Engineer: The target is spindle and kinetochore-associated protein 2 isoform X1 from Thalassophryne amazonica, possibly just one domain: METTVEKLEAMFQKSEADLDYIEKRLKLDFLTVCTESGGHTEENLVEMLDDLIAIKAKHKLLCSEFKEIAAAHQASMESIKANLTNVVQLIQQVQQTAASEVSPLTESEQKSAELLCASENTGELAGFNAAAQ

The starting design is a 70-residue minibinder: PPPARRRHRRLIRVALRPARYAYDRAERARRRIAEDDDDDGDELLAALPVLILEPFPSVDVVKALVEIDP

The predicted pose of the binder on its target:
Amino acid sequence: METTVEKLEAMFQKSEADLDYIEKRLKLDFLTVCTESGGHTEENLVEMLDDLIAIKAKHKLLCSEFKEIAAAHQASMESIKANLTNVVQLIQQVQQTAASEVSPLTESEQKSAELLCASENTGELAGFNAAAQ
Amino acid sequence: PPPARRRHRRLIRVALRPARYAYDRAERARRRIAEDDDDDGDELLAALPVLILEPFPSVDVVKALVEIDP
């Protein structure tokens, strides 16, 4: 997913460089033609430059929208990662609390093991924490 | 003007119009997705192949033009 975004970014950067190169060459050709001749060739060069300008404008729009999508996707992934980290920490905290209660109750749990089995409110903390998503 | 410069100019002209059509198609596809307000993020992700494929055939032609001038 993020590897796909990186591949797309590289493709847009490559395309942008290619379009910039063509623009540079057409501008040099335009200047050369303007200094050497002023006929039908200039009309073709003007049309070519107009097409290139339209292409570059549309490419920039696509690139800008792709960057916005990639940024939104990245922000969503970071939010999901943060939520997962919080859930994992909460689960660990619940497990640590349950282990602490079981650990002290382990010595006196020989007597209260029967109570713990009878009390499902505490003994099924994993069930309670099933909503810790 | 030198013959190589005329040849390169002619090749660029032949490639520019198809490239423009490909970018026009990509822009129309993007605009169509943007007009659907309900699925901005999800539909744009589904449209990434279109956004990439439509311009990239035109970019391949541009790359060929660039490679003619080593």
């Amino acid at each position: 997913m993020e590897t796909t975004v990186e591949k797309l970014e590289a493709m847009f950067q490559k395309s942008e460089a290619d379009l910039d190169y063509i623009e540079k060459r057409l501008k040099l050709d335009f200047l050369t033609v303007c200094t050497e001749s002023g006929g039908h060739t200039e009309e073709n060069l003007v049309e070519m430059l107009d097409d290139l300008i339209a292409i570059k404008a549309k490419h920039k729009l696509l690139c800008s929208e792709f960057k916005e999508i990639a940024a939104a996707h990245q922000a969503s992934m970071e939010s999901i990662k943060a939520n997962l980290t919080n859930v994992v920490q909460l689960i660990q905290q619940v497990q640590q609390t349950a282990a602490s209660e079981v650990s002290p109750l382990t010595e006196s749990e020989q007597k209260s093991a029967e109570l713990l089995c009878a009390s499902e409110n505490t003994g099924e903390l994993a069930g309670f924490n099933a909503a810790a998503q | 003007p030198p013959p190589a410069r005329r040849r390169h100019r002619r090749l660029i002209r032949v490639a520019l119009r198809p490239a423009r059509y490909a970018y026009d198609r990509a822009e129309r596809a993007r605009r169509r997705i943007a007009e659907d307000d309900d699925d901005d993020g999800d539909e744009l992700l589904a449209a990434l192949p279109v956004l990439i494929l439509e311009p990239f055939p035109s970019v391949d032609v541009v790359k060929a033009l660039v490679e003619i001038d080593p």

How does it sit?

Analyst: Every structure and binding outcome here comes from computation, not measurement. The binder's arginine-rich first helix lies along the target's helices, forming salt bridges with target Asp29, Glu47, Asp51, Lys58 and Glu65 and packing around target Met48 and Ile55. Leucines on its second helix meet target Phe66 and Ile69.

Engineer: Arg9, in the binder's first helix, pairs with target Asp29 and packs against Leu45 and Met48. Would Arg9Gln strengthen binding?

Analyst: No, predicted binding stays about the same. Glutamine keeps only target Met48, and binder Arg5 also loses its salt bridge to target Asp29. Binder Val66 gains contact with target Arg25, perhaps compensating. The parent sequence, our best so far, stays unchanged.

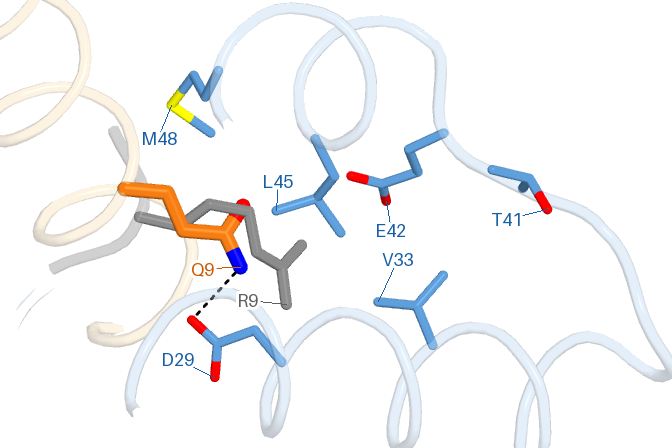
Arg9Gln near target Asp29, Leu45 and Met48, with the old side chain gray, the new one orange and target residues blue. Each close-up shows one of several predicted models, with close polar atoms joined by dashes; a bond that most other predictions lack is treated as absent in the text.

Engineer: Binder Arg5 touches target Thr32 and pairs with Asp29. If Arg5Gln were the only difference, would binding remain the same?

Analyst: Yes, roughly, in the prediction. Glutamine hydrogen-bonds to target Asp29, so a neutral polar group seems sufficient here. We keep arginine.

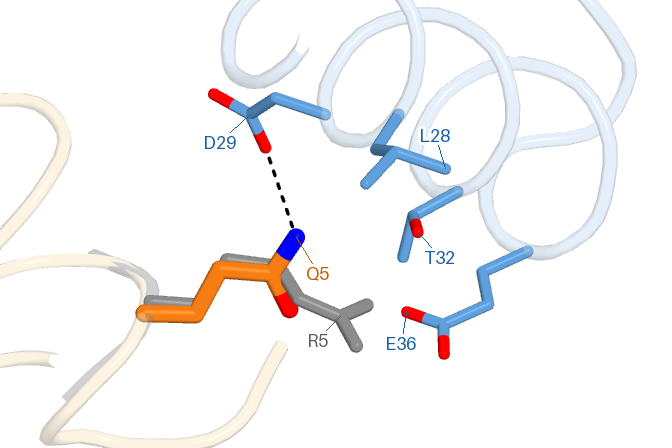
Arg5Gln near target Asp29 and Thr32.

Engineer: Binder Arg20, midway along that helix, pairs with target Asp51 and rests against Ile55. Is Arg20Asp a gain, a loss or neutral?

Analyst: A predicted loss, with no reliable placement of the binder. Aspartate probably repels target Asp51 and is too short to cover Ile55.

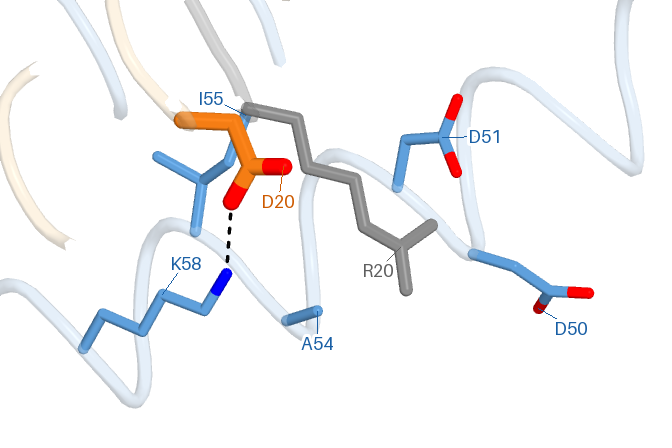
Arg20Asp near target Asp51 and Ile55.

Engineer: Binder Arg13 lies against target Met48. Is Arg13Lys beneficial, detrimental or neutral?

Analyst: Neutral in the model. Lysine retains target Met48 and hydrogen-bonds to Asn44, plausibly because it is also long, flexible and positive. The replacement is not carried forward.

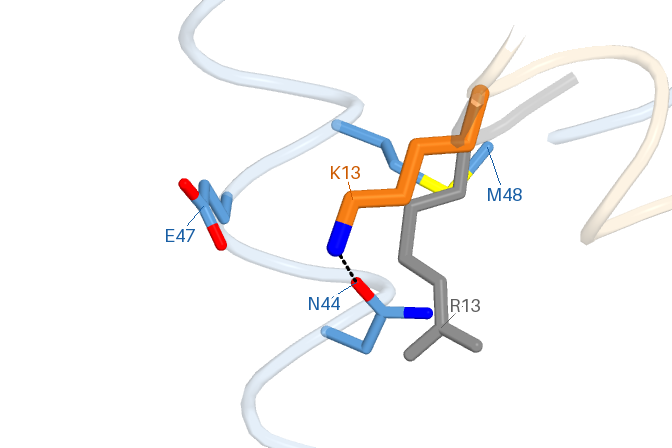
Arg13Lys near target Asn44 and Met48.

Engineer: Binder Leu16 also touches target Met48. How does Leu16Val alter the interaction?

Analyst: The predicted interaction is diminished, and the pose becomes uncertain. Valine may be too short to reach the methionine, and it generally favors helices less than leucine does.

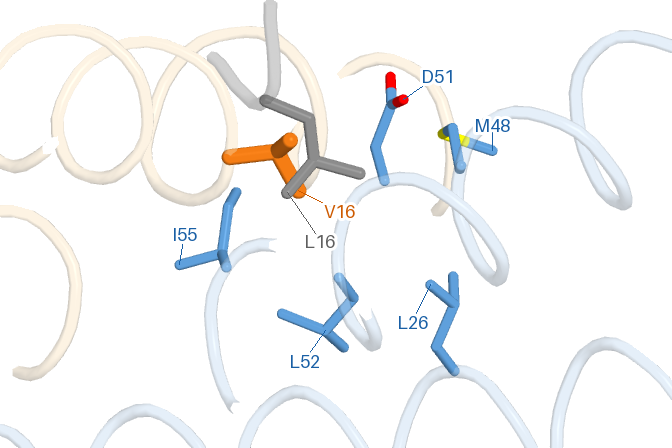
Leu16Val near target Met48 and Ile55.

Engineer: Asp69, in the binder's terminal loop, has no consistent target contact. Would Asp69Phe strengthen binding?

Analyst: Yes, binding is predicted to strengthen, and this mutant becomes the parent sequence. The backbone of Phe69 hydrogen-bonds to target Arg25, while binder His8 loses its bond to that residue. Binder Phe56 and Val59 gain packing against target Phe12 and Leu19, respectively. The ring has no evident partner, so the benefit may be indirect, through how the loop and second helix settle.

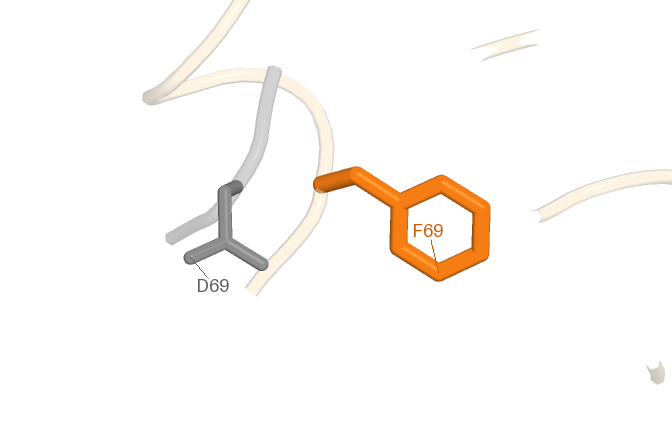
Asp69Phe, with the old binder laid onto the new pose and no target residue close enough to draw.

Engineer: Ile12, in the binder's first helix, packs against target Leu26 and Met48. With Ile12Glu alone, would binding remain the same?

Analyst: No, it is predicted to fall sharply, and no dependable pose emerges. Putting a charge against these nonpolar residues likely costs it water without supplying a partner.

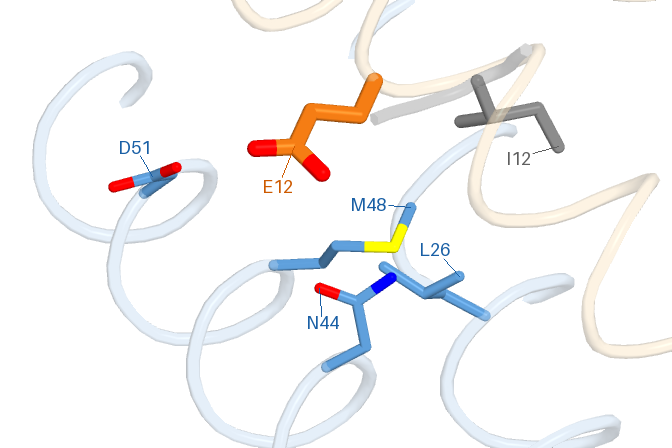
Ile12Glu near target Leu26 and Met48.

Engineer: Binder Arg13 now hydrogen-bonds to target Asn44, pairs with Glu47 and touches Met48. Is Arg13Trp a gain, a loss or neutral?

Analyst: A large predicted loss, leaving the binder's position unresolved. Tryptophan cannot form the salt bridge, and its rigid ring may fit poorly where flexible arginine or lysine can adapt.

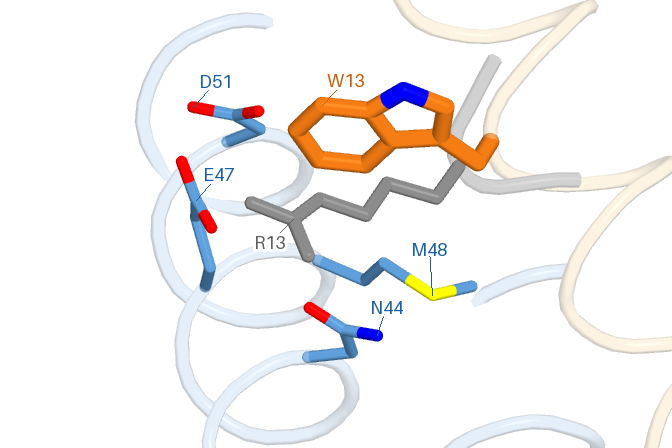
Arg13Trp near target Asn44, Glu47 and Met48.

Engineer: In this parent sequence, binder Arg20 touches target Ala54 as well as Asp51 and Ile55. Is Arg20Asp beneficial, detrimental or neutral here?

Analyst: Strongly detrimental by prediction, again without a trustworthy pose. Seeing a loss in both backgrounds supports the idea that target Asp51 disfavors an acidic neighbor.

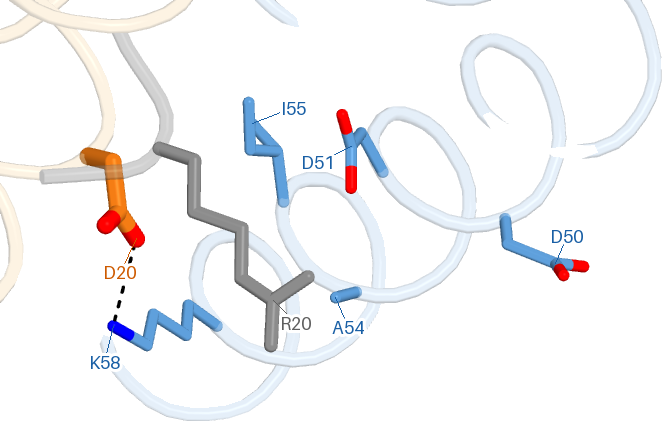
Arg20Asp near target Asp51, Ala54 and Ile55.

Engineer: Val62, in the binder's second helix, rests on target Ile22. How does Val62Phe alter the interaction?

Analyst: The modelled interaction is greatly diminished, with no convincing arrangement of the complex. Both side chains are nonpolar, so size is the likely trouble: the ring may hold the helices apart.

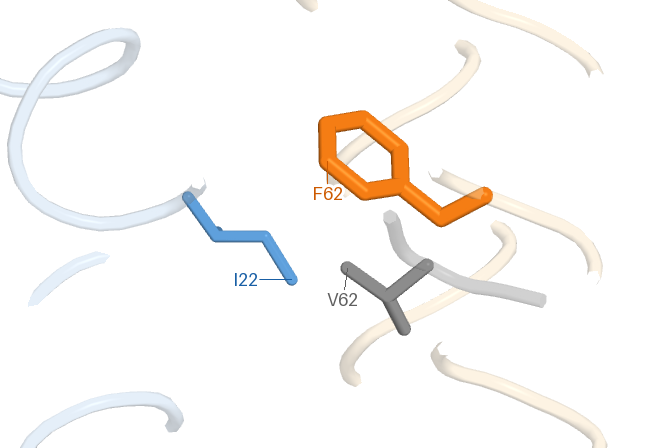
Val62Phe near target Ile22.

Engineer: Binder Phe69 bonds to target Arg25 through its backbone. Would Phe69Tyr strengthen binding?

Analyst: No, it is expected to weaken instead. Tyrosine only grazes target Arg25. The added hydroxyl might change how the loop lies, but the contacts don't reveal why a backbone bond would suffer.

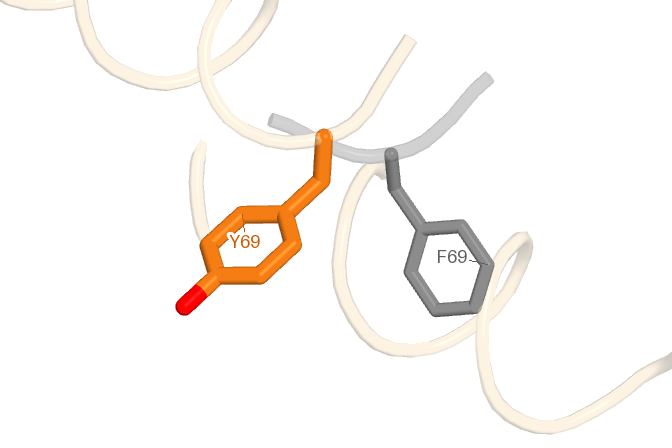
Phe69Tyr, with no target residue close enough to draw.

Engineer: Pro49, in the binder's second helix, makes no persistent target contact. With only Pro49Leu, would binding remain the same?

Analyst: No, predicted binding drops steeply, and the pose is in doubt. Contacts don't explain this. Proline restricts the backbone and may set a helix shape that leucine cannot preserve.

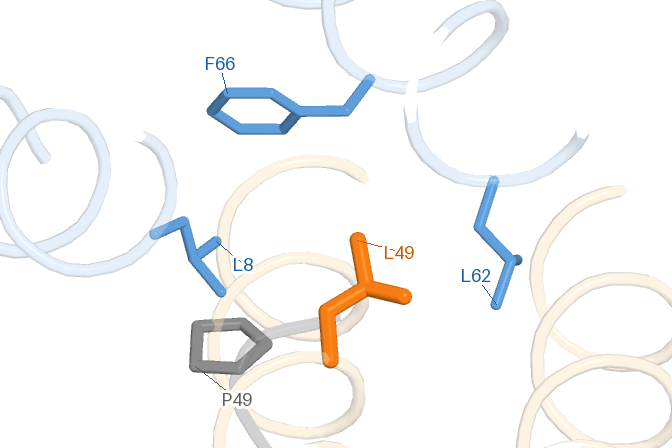
Pro49Leu near target Leu8, Leu62 and Phe66.

Engineer: Tyr23, in the binder's first helix, packs against target Ile55, Lys58, His59 and Leu62, and hydrogen-bonds to His59. Is Tyr23Phe a gain, a loss or neutral?

Analyst: A large loss in the prediction, which finds no secure placement. Only the hydroxyl is removed, suggesting that its bond to target His59 helps position the ring.

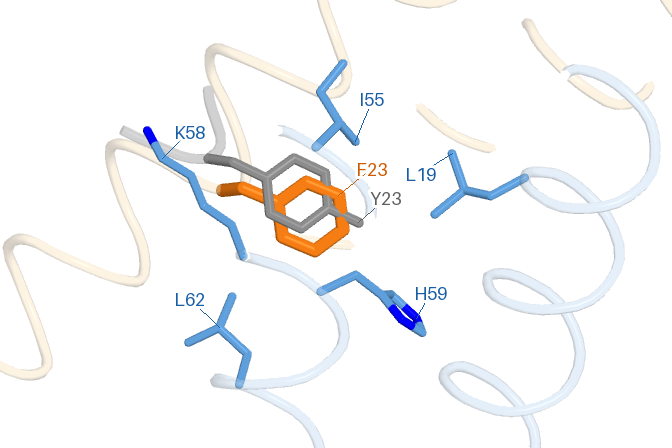
Tyr23Phe near target Ile55, Lys58, His59 and Leu62.

Engineer: Back to binder Ile12, against target Leu26 and Met48. Is Ile12Val beneficial, detrimental or neutral?

Analyst: Strongly beneficial in the model, so this mutant becomes the parent sequence, with Phe69 retained. Valine keeps target Met48 but gives up Leu26. Elsewhere, binder Arg13 gains packing against target Asn44, binder Leu45 against target Phe66, and binder Leu48 against target Leu62, though binder Arg9 loses a salt bridge to target Glu42. A slightly smaller side chain may let the binder seat better while staying nonpolar, unlike glutamate.

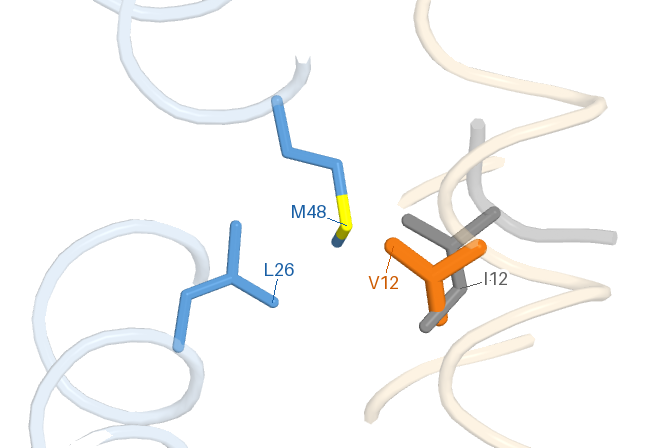
Ile12Val near target Leu26 and Met48.

Engineer: Leu48, in the binder's second helix, now lies against target Leu62 and Phe66. How does Leu48Glu alter the interaction?

Analyst: The predicted interaction is greatly diminished. Glutamate finds no stable contact and the binder shifts, making new contacts with target Met11 and Ser15 but losing the salt bridge between binder Arg9 and target Asp29. The charge probably cannot settle on that hydrophobic patch.

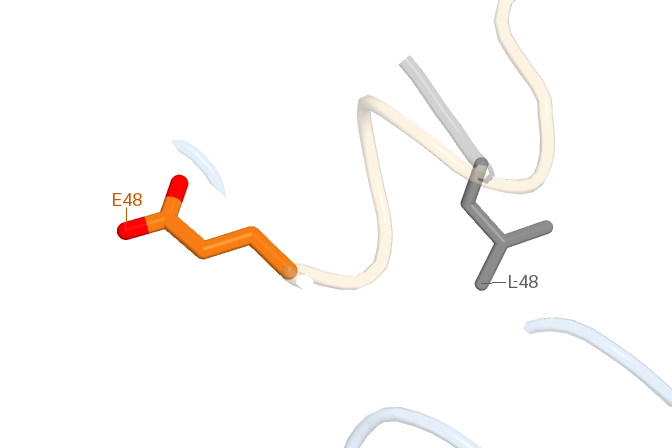
Leu48Glu, with the old binder laid onto the new pose and no target residue close enough to draw.

Engineer: Binder Arg13 currently packs against target Asn44 and Met48. Would Arg13Leu strengthen binding?

Analyst: No, computed binding is much weaker. Leucine keeps both contacts and adds target Glu47, but binder Leu45 and Leu48 lose their packing on target Phe66 and Leu62, respectively. With lysine tolerated earlier and tryptophan not, this position seems to prefer a flexible, positive side chain near that glutamate.

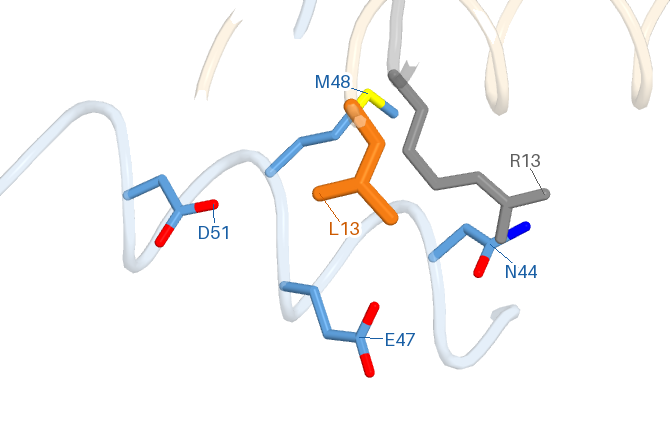
Arg13Leu near target Asn44, Glu47 and Met48.

Engineer: Binder Arg5 now pairs with target Glu36. If Arg5Tyr were the only difference, would binding remain the same?

Analyst: No, a large decrease is predicted, with no well-defined pose. Glutamine was tolerated in the starting design, so lost charge may not be the whole explanation. The bulky ring could be a poor fit.

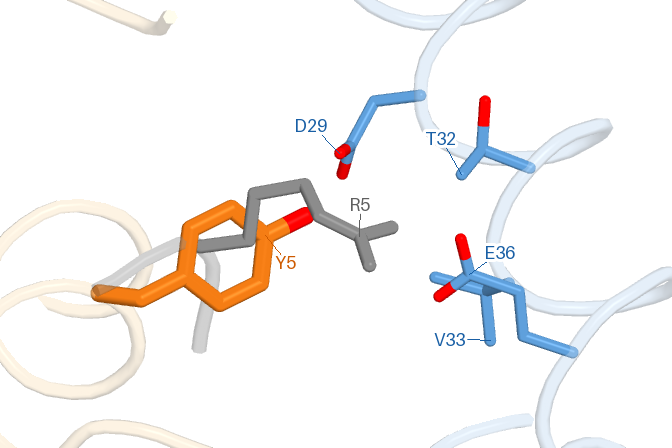
Arg5Tyr laid onto the parent sequence's pose, near target Asp29, Thr32, Val33 and Glu36.

Engineer: Asp24, in the binder's first helix, forms a salt bridge with target Lys58. Is Asp24Glu a gain, a loss or neutral?

Analyst: A large predicted loss. Glutamate hardly reaches target Lys58, and binder Leu45, Leu48 and Ile52 lose packing contacts. The charge is unchanged, so the extra length probably spoils the pairing geometry.

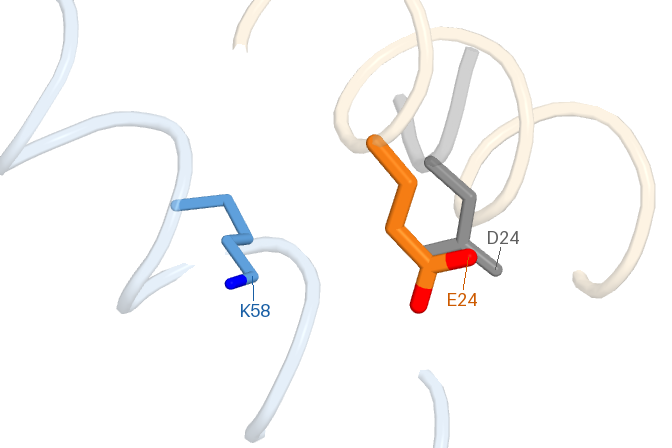
Asp24Glu near target Lys58.

Engineer: Which design comes out best overall?

Analyst: The one carrying Asp69Phe and Ile12Val, with a confidently modelled interface and far better predicted binding than the start: PPPARRRHRRLVRVALRPARYAYDRAERARRRIAEDDDDDGDELLAALPVLILEPFPSVDVVKALVEIFP

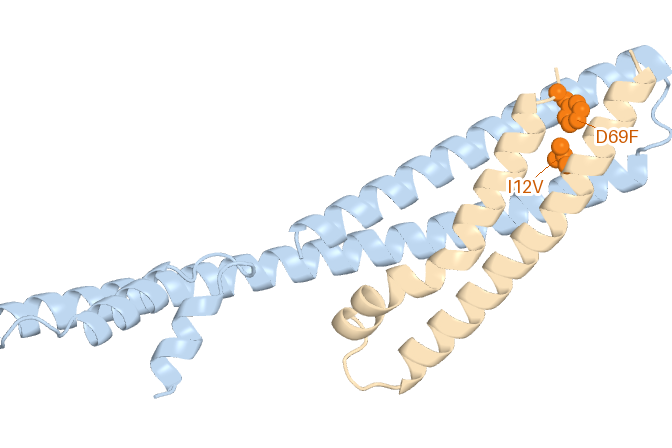
The final complex, with the target pale blue, the binder pale orange and side chains that differ from the start as orange spheres.

Engineer: What does this target want from a binder?

Analyst: The predictions favor closely fitted nonpolar side chains flanked by specific polar partners. Target Met48 is best met by a small valine at binder position 12 and leucine at 16. Binder Leu48 suits target Leu62 and Phe66, and compact Val62 suits target Ile22.

Among polar contacts, they favor binder Arg20 against target Asp51, the Tyr23 hydroxyl against target His59, short Asp24 against target Lys58, and arginine or lysine at binder position 13. Binder positions 5 and 9 each accept glutamine, at least in the starting design. Binder Pro49 and Phe69 are also preferred, perhaps for shaping the backbone.

The models argue against acids at binder positions 12, 20 and 48, bulky rings at 5, 13 and 62, and leucine at 13. Even conservative replacements call for care, since one hydroxyl or one carbon can shift predicted binding substantially.